Target, the molybdenum cofactor biosynthesis protein MoaD from Actinomycetes: MQIRWFAGAAHAAGVTQEDVEQQQEGTVREVLGRLRPGAVTVLERCSFRADGRGVDADAAWPSQAAVVDVLPPFTGG

Starting nanobody: QLQLVESGGGLVQAGGSMRLSCAASRNVEFYLMGWHRQAPGKQRELVAKILFDEMKYADSVKGRFTISRDNTKNTVYLQMNSLKVEDTAVYYCAAYLDPDDSYYWGQGTQVTVSS

Folding the sequences together gives this model.
């Protein structure tokens, strides 16, 4: 499984992408915060996608997904 | 380190179309990318921005302009349709990754819409 970190989320995580084991215990928020503790605060404001489909931060880790995307708030003009 | 080069500007008649390109010197897939413009005597304004597959537009261009990207070419596009004289400006490509408020800017490309 690949995790992709975008913009400010990538800065906080210290990486733009990484490979991880498919099966993880916990929610989307819990798994990502465990993998990248420096991102815990920014993750509170992020949105998430599993294979392009939106998932809640409190949803169970999408262990069937090939890609998880971590997107910081997309501010308007 | 990141360099952005705009192209595709020029003179076009009102009602016409034009596509701007922004070539990046490296992979910008994970950046917030955007187009801004500055008309004579006005402040620089956001036109469109893209992050991943999410796009936002200024109200003045919504429905006429489309931002897109080709990550295999490290390029971001602005398709401009139904151009108006008020779209006349220098158009700038911008990229943001670092939360220290530093943006990378291109040098700009002139778009002139004649009536």
């Amino acid at each position: 499984m690949q995790i992709r970190w975008f913009a400010g989320a990538a800065h906080a995580a210290g990486v733009t992408q990484e490979d991880v084991e498919q099966q993880q215990e916990g929610t989307v928020r819990e798994v990502l915060g465990r993998l990248r503790p420096g991102a815990v605060t920014v993750l509170e404001r992020c949105s998430f996608r599993a294979d392009g489909r939106g998932v809640d931060a409190d949803a169970a880790w999408p262990s069937q997904a090939a890609v998880v995307d971590v997107l910081p708030p997309f501010t308007g003009g | 380190q990141l360099q952005l080069v705009e192209s595709g500007g020029g003179l076009v008649q009102a009602g016409g179309s034009m596509r701007l390109s922004c070539a990046a010197s490296r992979n910008v897939e994970f950046y917030l990318m955007g187009w801004h413009r500055q008309a004579p005597g006005k402040q620089r304004e956001l036109v469109a921005k893209i992050l991943f597959d999410e796009m936002k537009y200024a109200d003045s261009v919504k429905g006429r302009f489309t931002i897109s990207r080709d990550n295999t070419k490290n390029t971001v596009y602005l398709q401009m349709n139904s151009l108006k004289v008020e779209d006349t400006a220098v158009y700038y490509c911008a990229a943001y990754l670092d939360p220290d408020d530093s943006y990378y800017w291109g040098q700009g490309t002139q778009v002139t819409v004649s009536s």

The site combined strand residues of MoaD (Arg4, Phe6, Arg49 and Leu71), the stretch from Ala7 to His11, and the C-terminal tail around Phe74. The nanobody's CDR1 lay mainly over the target's first strand, CDR2 reached from that strand to the tail, and CDR3 met target Ala7 and His11. Numbering is sequential along each chain and follows no antibody scheme. All structures and binding changes here are computational predictions, not experimental observations.

## Step 1: L97V

L97V shortened the CDR3 leucine that rested on target Ala7. In the model, it likely disfavored complex formation, so the starting design remained the baseline, the best variant so far. The variant could not be placed reliably, though valine may have lacked the reach to cover Ala7.

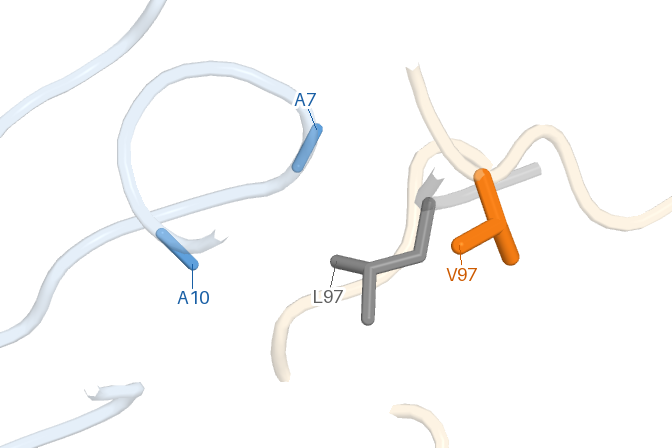
L97V beside target Ala7 and Ala10, with the old side chain gray, the new one orange and target residues blue. Dashes in these pictures mark polar contacts in a single prediction; only those that persist from model to model count as bonds in the text.

## Step 2: F52K and D53Q

In CDR2, F52K replaced a ring lying against target Phe6, Arg49 and Leu71, and D53Q neutralized an aspartate paired with that arginine. Under this variant, interaction with the target was predicted to be strongly disfavored, and both changes were dropped. No trustworthy pose emerged. Adding positive charge and removing negative charge beside an arginine was plausibly costly, but neither change was tested alone.

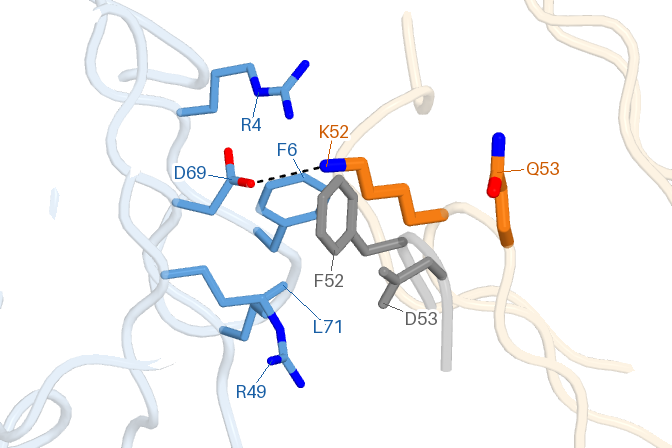
F52K and D53Q with target Phe6, Arg49 and Leu71.

## Step 3: L97D

L97D put a carboxylate where leucine touched target Ala7. It was computed to be unfavorable for binding and was set aside. The bound arrangement was uncertain, but an alanine methyl group would offer little to repay stripping water from a charge.

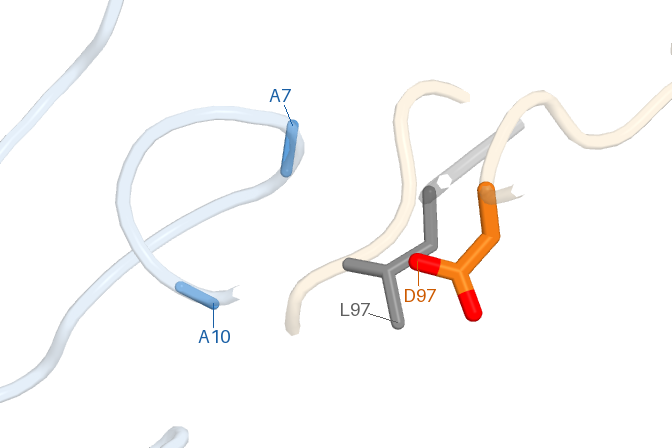
L97D laid onto the earlier design's pose, near target Ala7 and Ala10.

## Step 4: F30W

F30W enlarged a CDR1 residue that nestled against target Arg4, Phe6, Thr16 and Gln17 and shared a backbone hydrogen bond with Ala7. The mutation severely compromised predicted affinity, and the baseline stood. With no dependable pose to inspect, I could only suspect that the indole was too bulky.

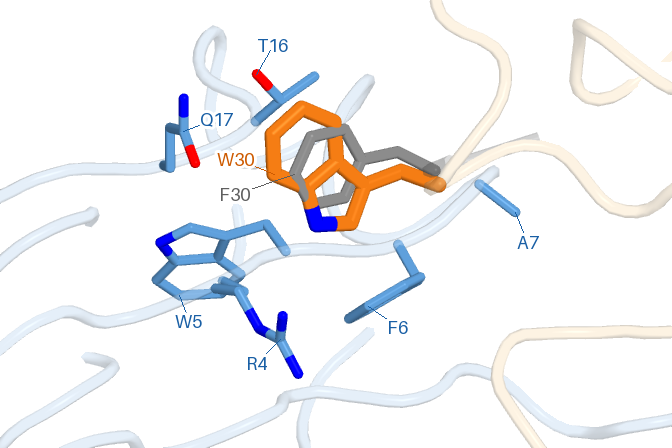
F30W laid onto the earlier design's pose, among target Arg4, Phe6, Thr16 and Gln17.

## Step 5: F52A and K56R

F52A removed the ring contacting target Phe6, Arg49 and Leu71, while K56R replaced a CDR2 lysine lying on target Phe74. For this pair, predicted binding was higher, and both entered the baseline. Ala52 retained only the Phe6 contact, Arg56 stayed on Phe74, and binder Pro99 now met target Gly8. Relief of crowding at 52 or a broader guanidinium surface at 56 could have helped, but this step did not separate them.

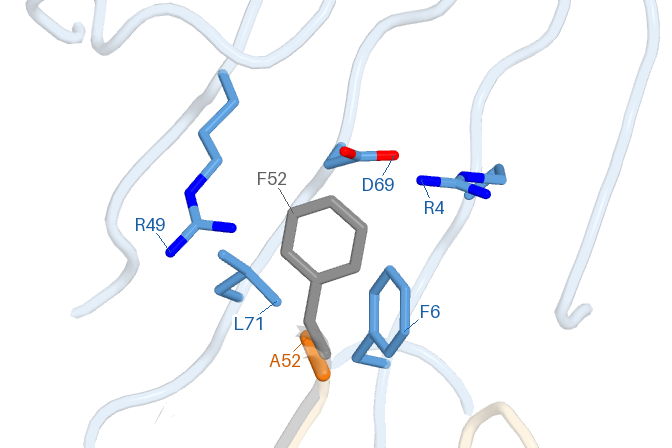
F52A with target Phe6, Arg49 and Leu71.

## Step 6: E54Q

E54Q neutralized a CDR2 glutamate that formed a salt bridge with target Arg49 and leaned on Phe74. By prediction, it likely favored complex formation, and it was carried forward. Gln54 kept the Phe74 contact without the bridge. The contacts alone did not explain the gain; perhaps an amide was cheaper to bury beside the ring.

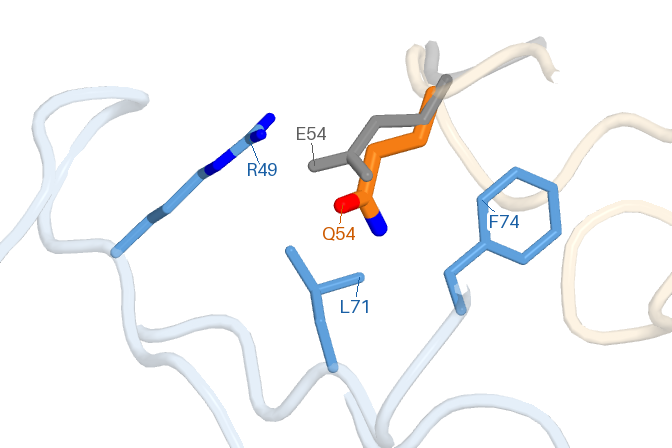
E54Q with target Arg49, Leu71 and Phe74.

## Step 7: M55T

M55T replaced a CDR2 methionine that only grazed target Phe74. Under this variant, the modelled interaction was essentially unaffected, and methionine stayed. Threonine was just as peripheral, suggesting that neither side chain contributed much.

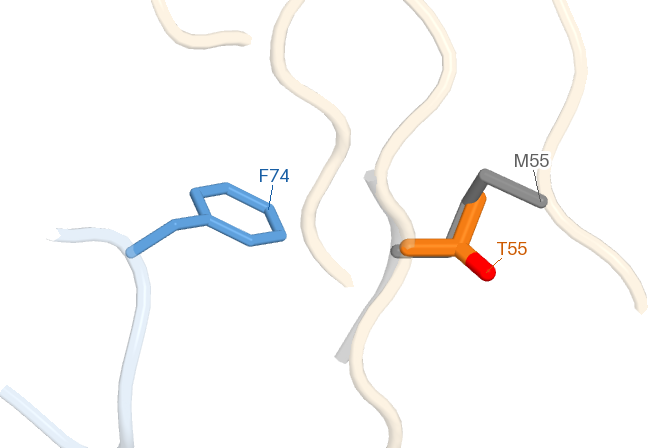
M55T near target Phe74.

## Step 8: F30M

F30M put a flexible chain in place of the ring against target Arg4, Phe6, Thr16 and Gln17. It was about neutral for predicted binding and was not adopted. Met30 lost Gln17 but held the rest, including the backbone bond to target Ala7. Methionine could presumably adapt to a space that tryptophan overfilled.

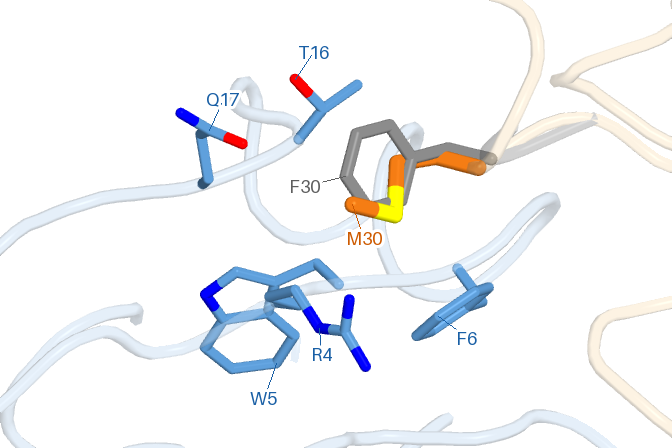
F30M with target Arg4, Phe6, Thr16 and Gln17.

## Step 9: L97A

L97A truncated a leucine that, in this baseline, both touched target Ala7 and made a backbone hydrogen bond with Gly8. The mutation compromised computed affinity and was discarded. Ala97 had no persistent contact, and neighboring Asp98 lost its packing and hydrogen bond with target His11. Since valine and aspartate had also fared worse, leucine's full nonpolar side chain probably helped seat CDR3.

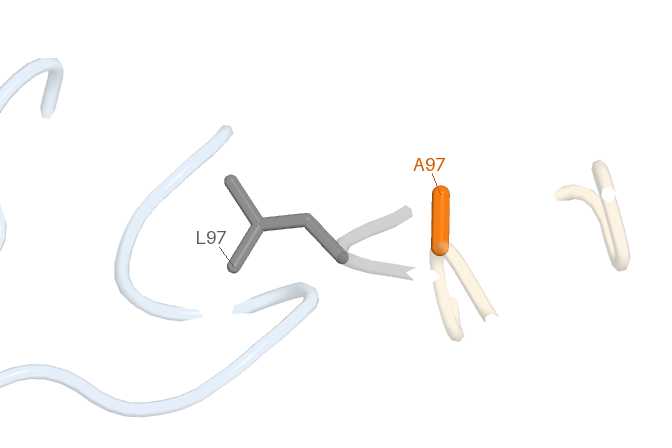
L97A, with the old binder laid onto the new pose and no target residue near enough to draw.

## Step 10: K49I

K49I exchanged the CDR2 lysine alongside target Phe74 for a branched hydrophobic residue. According to the model, it likely disfavored complex formation, so lysine remained. Ile49 still touched Phe74, hinting that lysine offered more than packing. In the starting design it had hydrogen-bonded to the backbone of target Gly76, although that bond was not seen in this baseline.

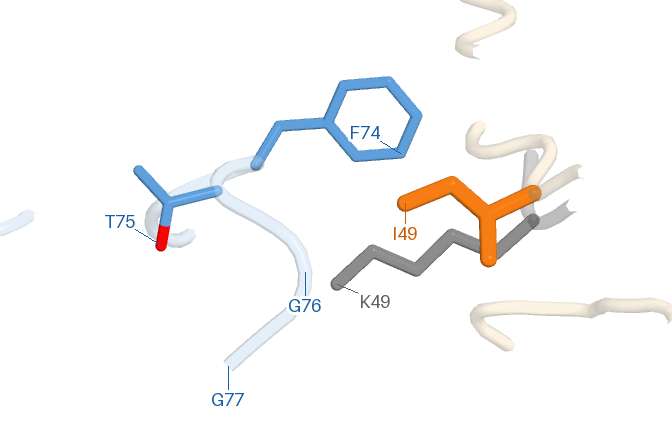
K49I beside target Phe74 through Gly77.

## Step 11: K49L

K49L tried leucine at the same contact with target Phe74. Under this variant, interaction was expected to be disfavored, and the baseline held. Leu49 merely brushed target Phe74 and Gly76. Moving the branch point had not helped, which pointed to lysine's length or charge.

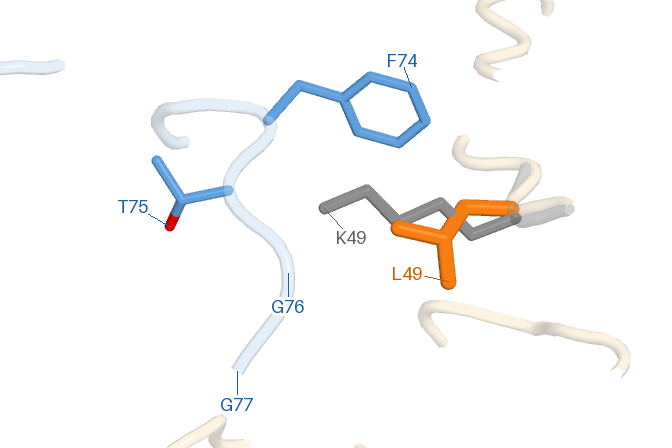
K49L beside target Phe74 through Gly77.

## Step 12: L51Y

L51Y introduced a phenol ring where a CDR2 leucine sat among target Phe6, Pro72 and Phe74. It was predicted to be highly unfavorable for binding and was left behind. The model settled on no reliable arrangement. Tyrosine may have been too large or too polar for this hydrophobic niche.

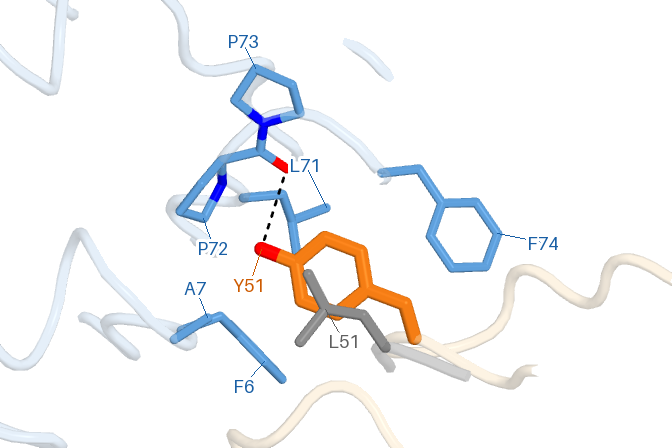
L51Y among target Phe6, Pro72 and Phe74.

## Step 13: K49F

K49F offered target Phe74 an aromatic neighbor in place of lysine. For this change, computed binding was much lower, and lysine was retained. Phe49 still contacted the ring, so lost contact did not explain the drop. Every hydrophobic replacement had removed a flexible, charged chain that probably suited the tail's backbone carbonyls, and this one also added bulk.

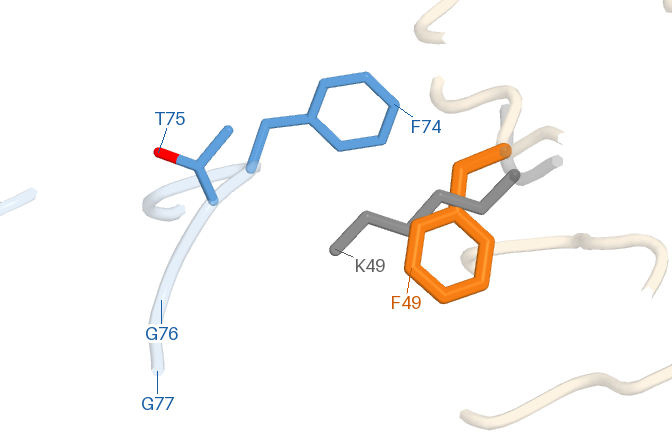
K49F beside target Phe74 through Gly77.

## Step 14: A52L

A52L extended the alanine that touched only target Phe6. The mutation boosted predicted affinity and joined the baseline. Leu52 kept Phe6 and reached target Leu71, apparently recovering hydrophobic contact without lying against target Arg49 as phenylalanine had.

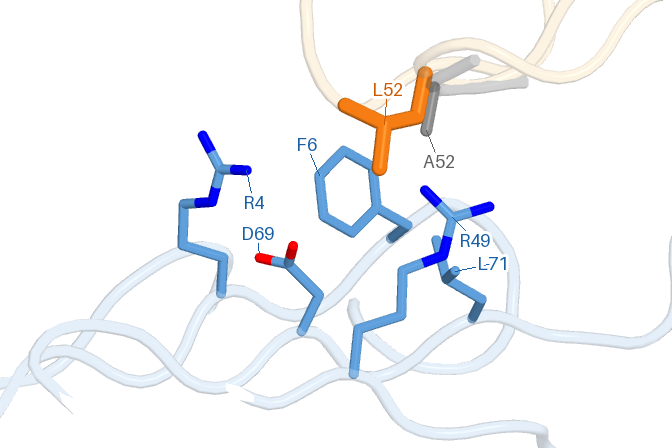
A52L with target Phe6, Arg49 and Leu71.

## Step 15: R56K

R56K restored lysine where arginine rested on target Phe74. In the calculation, it likely left complex formation unaffected, and arginine stayed. Lys56 made the same contact, so either long basic chain seemed adequate. That suggested F52A had mattered more in step 5, although the surrounding sequence now differed.

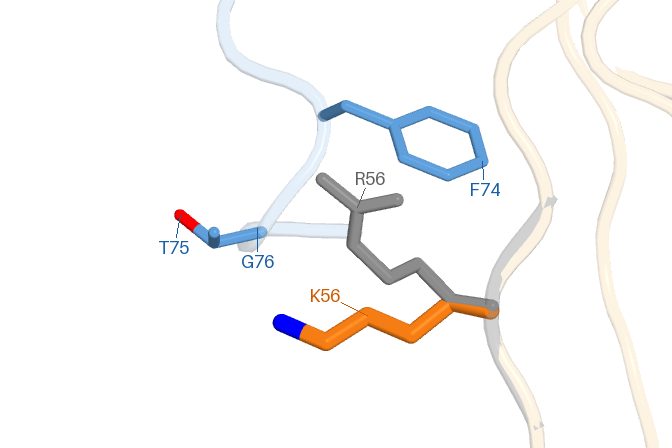
R56K with target Phe74, Thr75 and Gly76.

## Step 16: L32V

L32V trimmed a CDR1 leucine that also bordered target Phe74. Under this variant, interaction was predicted to be favored, and it became the baseline. Val32 had the same partner, leaving the gain unexplained by contacts; a smaller neighbor may have let the ring settle more comfortably.

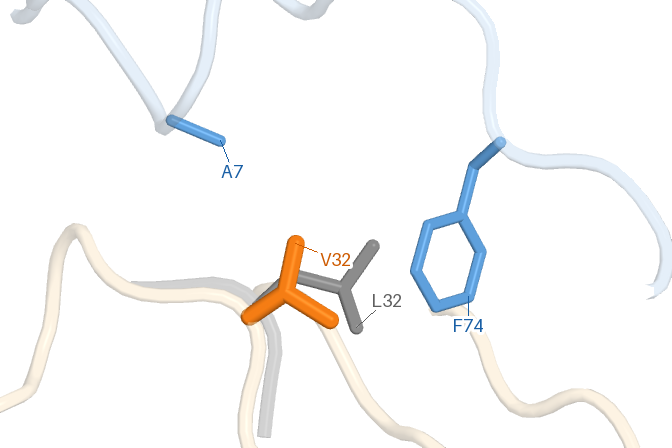
L32V with target Ala7 and Phe74.

## Step 17: L52V

L52V shortened the leucine spanning target Phe6 and Leu71. It was roughly neutral for modelled binding, and leucine was kept. Val52 touched only Phe6, so reaching Leu71 was probably not the whole reason leucine had beaten alanine. Moderate aliphatic bulk fitted the series better as an explanation.

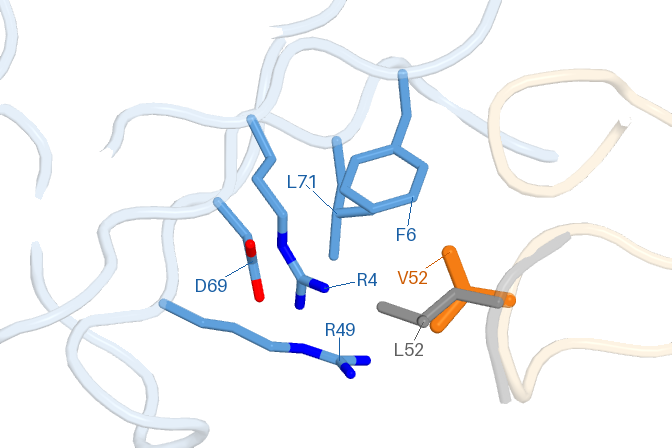
L52V with target Phe6, Arg49 and Leu71.

## The resulting design

The best design came from step 16 and carried L32V, F52L, E54Q and K56R. Its predicted binding ranked far above that of the start, and its interface was modelled with confidence.

Final nanobody: QLQLVESGGGLVQAGGSMRLSCAASRNVEFYVMGWHRQAPGKQRELVAKILLDQMRYADSVKGRFTISRDNTKNTVYLQMNSLKVEDTAVYYCAAYLDPDDSYYWGQGTQVTVSS

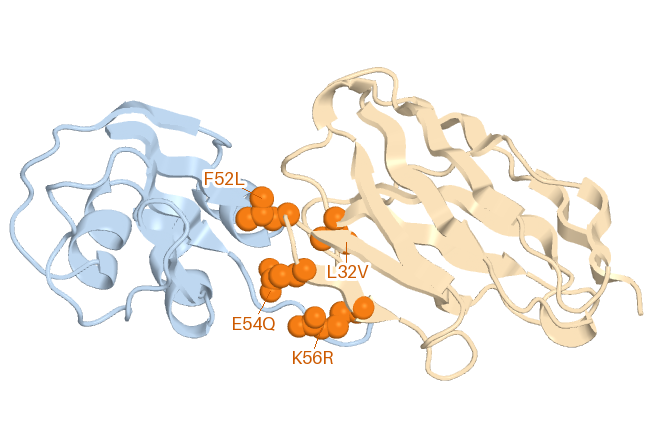
The final complex, with the target pale blue, the binder pale orange and side chains differing from the start as orange spheres.

The predictions favored a binder that surrounded MoaD's Phe74, here with Val32, Lys49, Leu51, Gln54 and Arg56. Valine outranked leucine at 32, glutamine outranked glutamate at 54, and either lysine or arginine served at 56. The basic residues also engaged the tail's backbone in the final model, binder Lys49 at target Thr75 and binder Arg56 at target Phe74.

Around target Phe6 and Ala7, the preferred binder residues were phenylalanine or methionine at 30, leucine or valine at 52, and leucine at 51 and 97. Binder Glu29 and Asp53 kept salt bridges to target Arg4 and Arg49, respectively, though neither was tested alone. The predictions argued against tryptophan at 30, tyrosine at 51, hydrophobic replacements for Lys49, shorter or acidic residues at 97, and lysine at 52 combined with glutamine at 53.